# Shaping a nanobody against a B12-binding domain protein

The target is a B12-binding domain-containing protein from Alphaproteobacteria, possibly a single domain of it.

Target sequence: MQQAKIIIGVMGVDQHENGAVAVMRFLREAQMEVSYAGLFNTSETLIEKALAADVDVIGISCHSWEYIHYLPDLMQRLAAGGREVPVVVGGSVLTARDRMELTELGVAGVFPAGSQPDEMIDAIRDLAAVRVQARSEAAQPA

Starting nanobody sequence: DVQLVESGGGLVQPGGSLRLSCAASESIFRSWNMAWYRQGPGEQRELVAVIFGNGSTLYADSVKGRFTISRDNAKNMVYLLMSNLRPEDTAVYYCNRGKFGPWGQGTQVTVSS

Predicted structure:
């Protein structure tokens, strides 16, 4: 059986790892394969790591306002490259207004502080499902 | 490649109502955030309403309390029920997942006395 493959990262100079660690734990407990891209990612470094790990979903942990500077560039680069990997964003600084702006950028899921882990897990599994199915079919023995 | 087709627009008097529809070509719809946008004459396209995968919703301040976004995942449909329409709601309305994706033709809503 093929697991959903998720990468979690923090962009820019944001140094708040605790949220990312908590999310990774929830996803691993839900039987997902989770890679950590670490701190200080640019759009390019995060995309490179995501492609190298062949992930199904990219998760951004946001605990400072720096995502405002980096996320539009990330989404534009993904769209320009024809990449259909969904991006989700979670974190303690997200507001209702931010959720609208993030959706406008094409972010597939927004999980502010207080989001239920089960809802996040279900959404991520569902977003990953097309790539998981394709990978599972390609891996079937002859 | 998701195709989105908007319909349901028309001419309506101030205070009137319309229901817009957005048909999606693929069943991946359930998990994705979907949104309605509008573009008035000479204006930039603006986000009007969002429905998230979990069914929760958000609205632009200009339409809050008058518009209701909803979805029917079994039919791959998103709706925008517009009530108490005003002349400033006149625009072409579009549905999409995000601004960098391809856009459909939209559906024209005209509110005039």

The target site spans helices and loops, mixing nonpolar residues such as P86, M100, A108 and L127 with charged ones such as E84, R99, E104 and D126. Numbering is sequential along each chain, not by an antibody scheme. All structures here are computed, so every effect on binding is a prediction rather than a measurement.

Each variant makes substitutions in the working design, the best nanobody so far, and is compared with it.

## 1. Positions 32, 52 and 59

Binder W32 rests on target P86 and A108, F52 lies against target R99, and Y59 grazes target M100. What follows from W to G at position 32, F to M at position 52 and Y to F at position 59?

Prediction: The variant is expected to be a weaker binder and is dropped. It cannot be placed reliably on the target, so contacts cannot identify the cause.

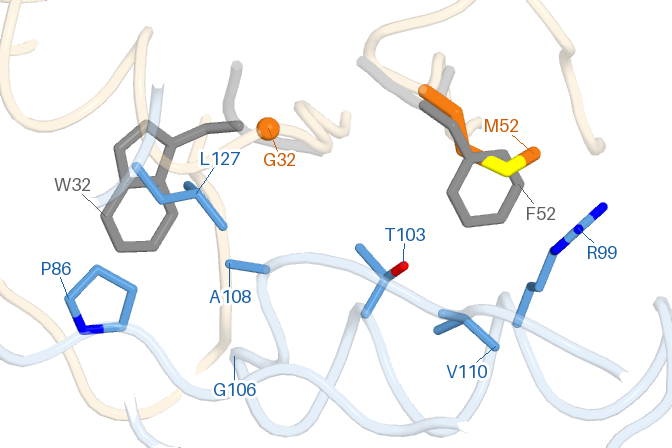
W to G at position 32 and F to M at position 52 near target P86, R99 and A108, with old side chains gray, new ones orange and target residues blue. Only one of the repeated predictions is pictured each time, with dashes for its possible hydrogen bonds; the description keeps to bonds found in a majority of the models.

## 2. Position 31

In CDR1, S31 sits against target L127. How does S to G at position 31 fare?

Prediction: A much stronger binder is expected, and this becomes the working design. G31 only brushes target A108, D126 and L127, while binder R30 gains contact with target A129. Removing the side chain may let the loop settle more comfortably against this helix.

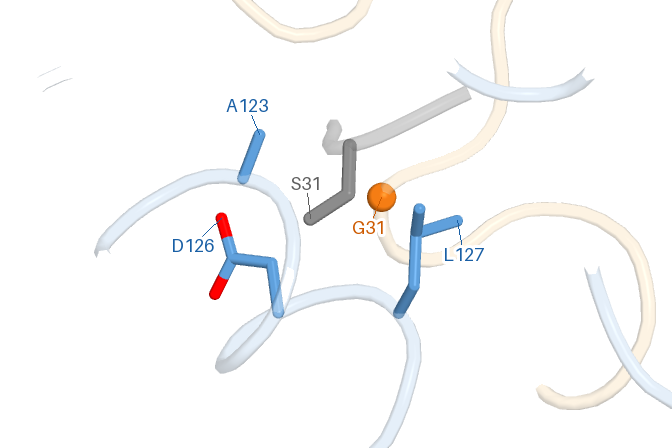
S to G at position 31, beside target A123, D126 and L127.

## 3. Positions 32, 33 and 52

Binder W32 contacts target P86, A108 and L127, N33 hydrogen-bonds to the target's A108 backbone, and F52 meets target R99. What about W to Y at position 32, N to L at position 33 and F to Y at position 52?

Prediction: This combination is expected to be a much weaker binder. Y32 keeps the same partners, L33 contacts target T103, V107 and A108 with a backbone hydrogen bond to A108, and Y52 shifts to target V110. These contacts do not explain the loss.

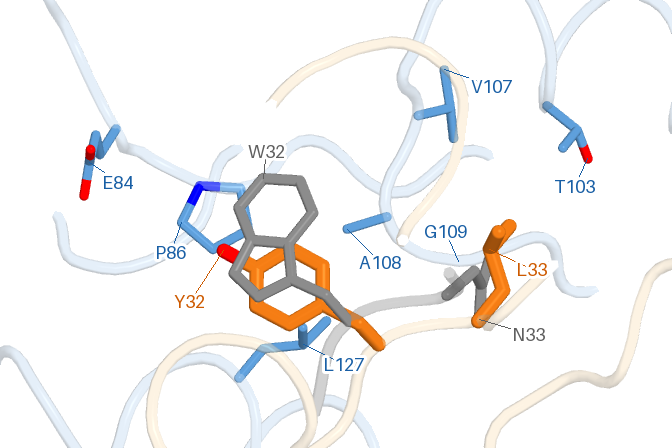
W to Y at position 32 and N to L at position 33, near target P86, T103 and A108.

## 4. Position 97

In CDR3, R97 lightly touches target T103 and G106. What does R to H at position 97 do?

Prediction: A much weaker binder is expected, with no dependable bound arrangement. The arginine's sparse contacts offer no explanation, though its charge or its support of the loop may matter.

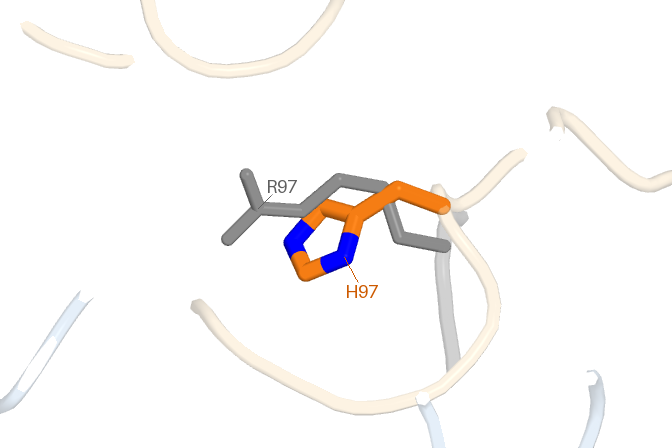
R to H at position 97, with the variant overlaid on the working design.

## 5. Positions 31, 59 and 100

Binder G31 skims target A108, D126 and L127, Y59 grazes target M100, and F100 nestles against target M75, Q76 and L105. What happens with G to S at position 31, Y to F at position 59 and F to L at position 100?

Prediction: The variant is expected to be a much weaker binder, and its placement is uncertain. Restoring serine probably contributes, given variant 2, but the other substitutions are not isolated.

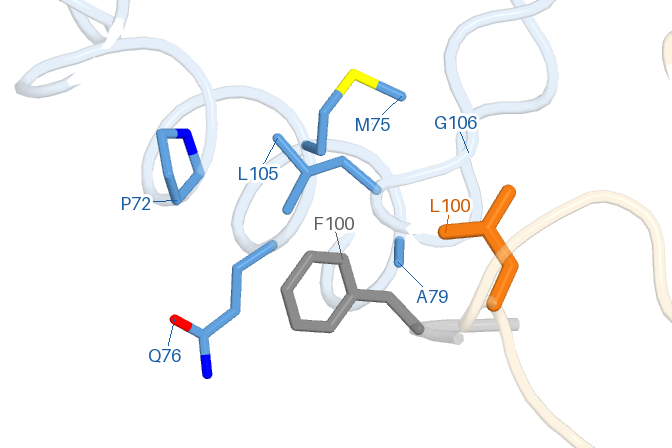
F to L at position 100, near target M75, Q76 and L105.

## 6. Position 50

In CDR2, V50 lies against target M100 and T103. How does V to H at position 50 compare?

Prediction: With histidine, the nanobody is expected to be a much weaker binder. H50 keeps only target T103, binder L47 loses target M100, and binder K99 loses its packing against target E104. The larger, more polar ring probably disturbs a close fit.

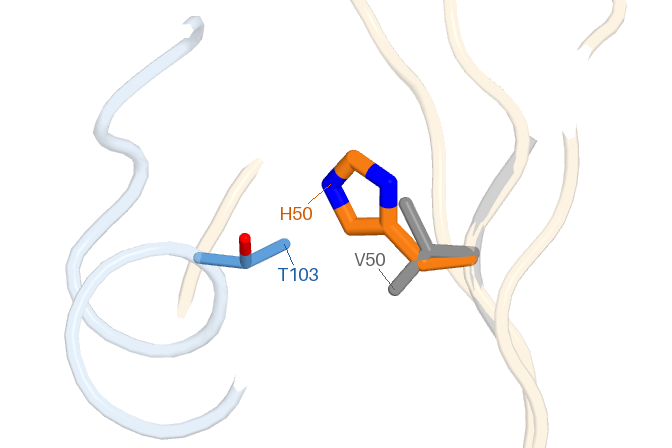
V to H at position 50 beside target T103, with the working design overlaid on the variant.

## 7. Position 32

Binder W32 covers target P86, A108 and L127. What comes of W to K at position 32?

Prediction: The result is expected to be a much weaker binder. K32 forms a salt bridge with target E84 but abandons the nonpolar patch. A charge pair apparently cannot replace the surface buried by a broad aromatic ring.

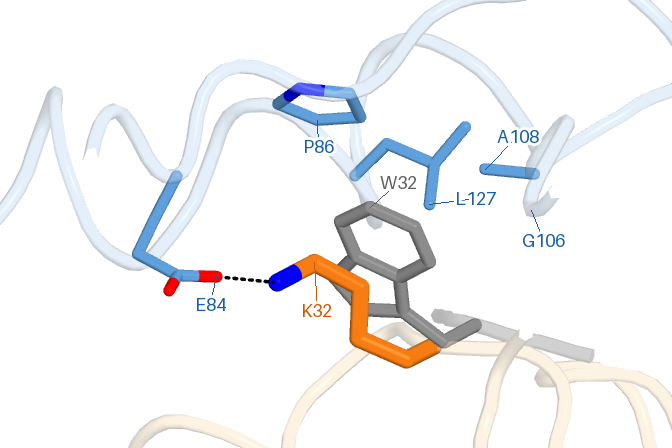
W to K at position 32, near target E84, P86, A108 and L127.

## 8. Position 31

Binder G31 makes only glancing contact with target A108, D126 and L127. What is the effect of G to A at position 31?

Prediction: A weaker binder is expected, so glycine stays. A31 presses against target D126 and L127, but binder R30 loses target A129 and binder V50 loses target M100. Like serine, alanine may hold the loop away from its preferred position.

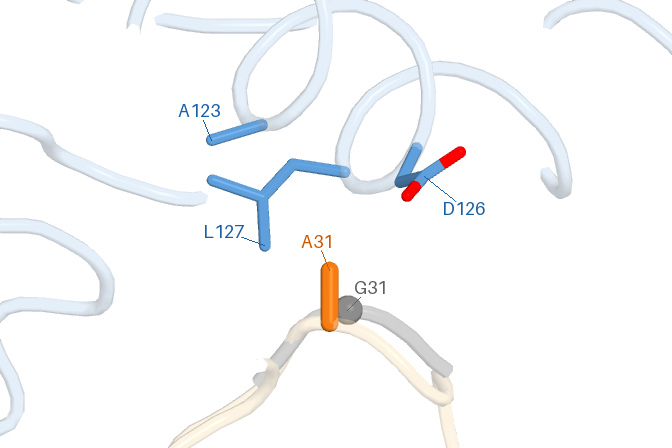
G to A at position 31, beside target A123, D126 and L127.

## 9. Position 33

In CDR1, N33 hydrogen-bonds to the backbone of target A108. How does N to Y at position 33 fare?

Prediction: This variant is expected to be a much weaker binder. No reliable complex emerges, plausibly because tyrosine is too bulky so near the target backbone.

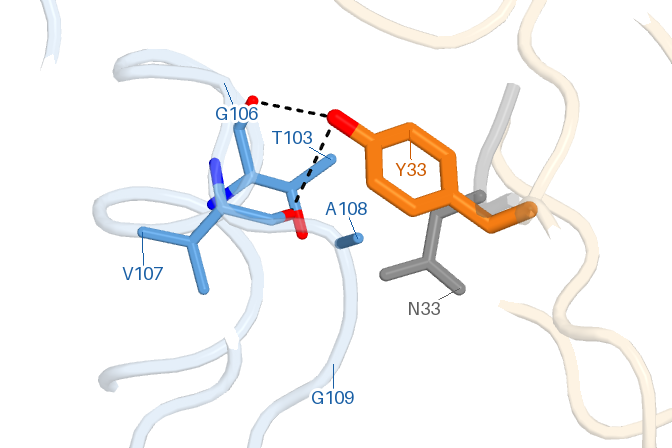
N to Y at position 33, near target T103, V107 and A108.

## 10. Position 33

The working design still has N33 bonded to the target's A108 backbone. What about N to G at position 33?

Prediction: The glycine variant is expected to be a stronger binder and is carried forward. G33 bonds backbone to backbone with target A108. Binder F52 gains target V110 and binder F100 gains target A79, although binder V50 loses target M100. Glycine may allow the chains a closer approach.

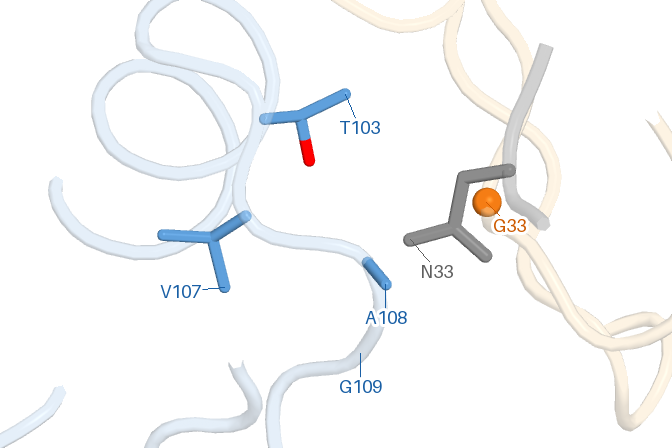
N to G at position 33, near target T103, V107 and A108.

## 11. Positions 31, 52 and 59

Binder G31 brushes target A108, D126 and L127, F52 leans on target R99 and V110, and Y59 grazes target M100. What follows from G to A at position 31, F to G at position 52 and Y to F at position 59?

Prediction: A much weaker binder is expected. A31 and F59 touch the target only faintly, G52 has no lasting contact, and binder R30 stops packing against target D126 and A129. Losing the ring at position 52 may compound the alanine penalty seen earlier.

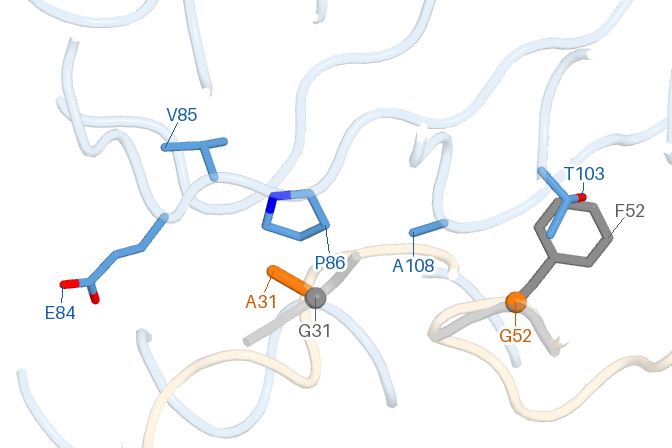
G to A at position 31 and F to G at position 52, with target P86, T103 and A108 and the working design overlaid on the variant.

## 12. Positions 32, 52 and 99

Binder W32 covers target P86, A108 and L127, and F52 meets target R99 and V110. Binder K99 lies against target E104, their backbones hydrogen-bonded. What happens with W to F at position 32, F to V at position 52 and K to H at position 99?

Prediction: The variant is expected to be a much weaker binder and has no trustworthy placement. Shrinking both aromatic residues may cost packing, but no single substitution can be blamed.

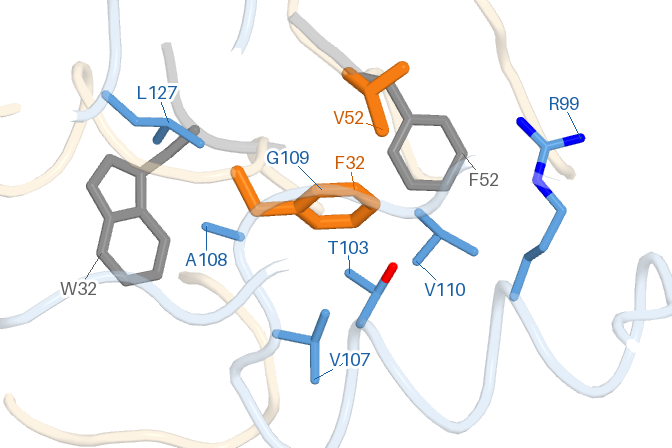
W to F at position 32 and F to V at position 52, overlaid on the working design near target R99, A108, V110 and L127.

## 13. Positions 33, 52 and 58

Binder G33 bonds to the target's A108 backbone, F52 contacts target R99 and V110, and L58 rests on target A96, R99 and M100. What comes of G to N at position 33, F to Y at position 52 and L to D at position 58?

Prediction: This combination is expected to be a stronger binder and becomes the working design. N33 hydrogen-bonds to target T103 and the V107 backbone. Y52 stays against target R99 and bonds to the target's M100 backbone, while D58 forms a salt bridge with target R99. Elsewhere, binder R97 pairs with target E84. The added polar network probably helps, though the credit cannot be divided.

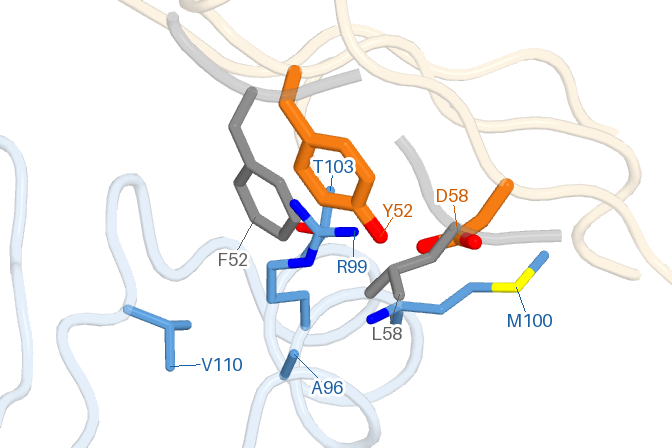
F to Y at position 52 and L to D at position 58, near target R99, M100 and T103.

## 14. Positions 30, 31 and 32

Binder R30 forms a salt bridge with target D126 and lies along A129 and V130. Binder G31 skims target A108, D126 and L127, and W32 covers target V85, P86, A108 and L127. What about R to S at position 30, G to S at position 31 and W to F at position 32?

Prediction: A much weaker binder is expected. S30 makes no consistent contact, S31 meets target D126 and L127, and F32 retains only target L127. Lost charge pairing and nonpolar coverage probably add to the cost of serine at position 31.

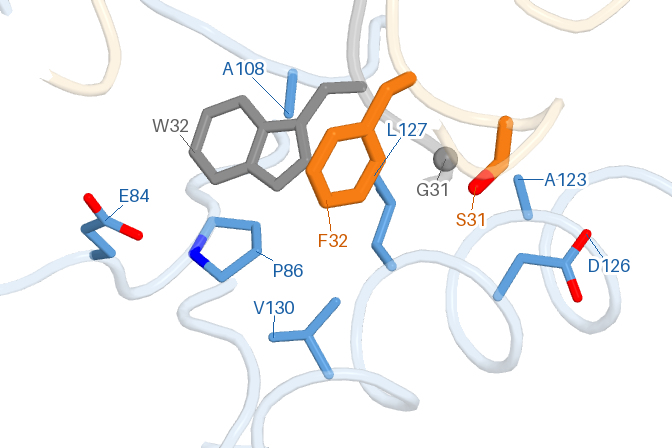
G to S at position 31 and W to F at position 32, near target P86, D126 and L127.

## 15. Position 52

Binder Y52 lies against target R99 and hydrogen-bonds to the target's M100 backbone. How does Y to R at position 52 fare?

Prediction: The variant is expected to be a much weaker binder. R52 merely brushes target R99, M100 and T103, and binder S56 loses its hydrogen bond to target R99. Repulsion between the arginines and loss of the ring are likely reasons.

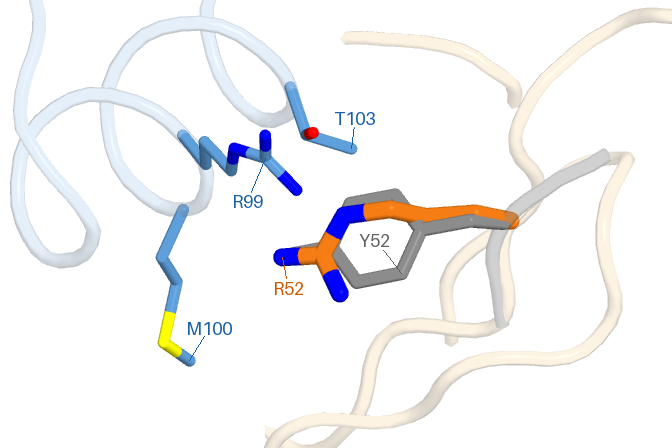
Y to R at position 52, near target R99, M100 and T103.

## What this target wants from a binder

The best design is variant 13, expected to be a much stronger binder than the starting nanobody. It carries S to G at position 31, F to Y at position 52 and L to D at position 58.

Final sequence: DVQLVESGGGLVQPGGSLRLSCAASESIFRGWNMAWYRQGPGEQRELVAVIYGNGSTDYADSVKGRFTISRDNAKNMVYLLMSNLRPEDTAVYYCNRGKFGPWGQGTQVTVSS

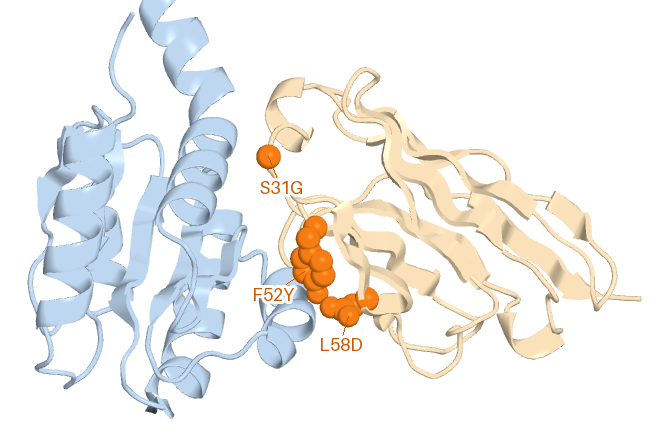
The final complex, with the target pale blue, the binder pale orange and side chains that differ from the start as orange spheres.

In CDR1, the predictions favor arginine at position 30 facing target D126, glycine at 31, and tryptophan at 32 over the nonpolar patch around target P86 and L127. Position 33 suits glycine or asparagine.

In CDR2, they favor compact valine at 50, with tyrosine at 52, serine at 56 and aspartate at 58 together surrounding target R99. In CDR3, the best model keeps R97 paired with target E84, K99 against target E104, and aromatic F100 on target M75, Q76 and L105.

The predictions disfavor even small side chains at binder position 31, lysine at 32, a bulky ring at 33, histidine at 50 or 97, and arginine at 52.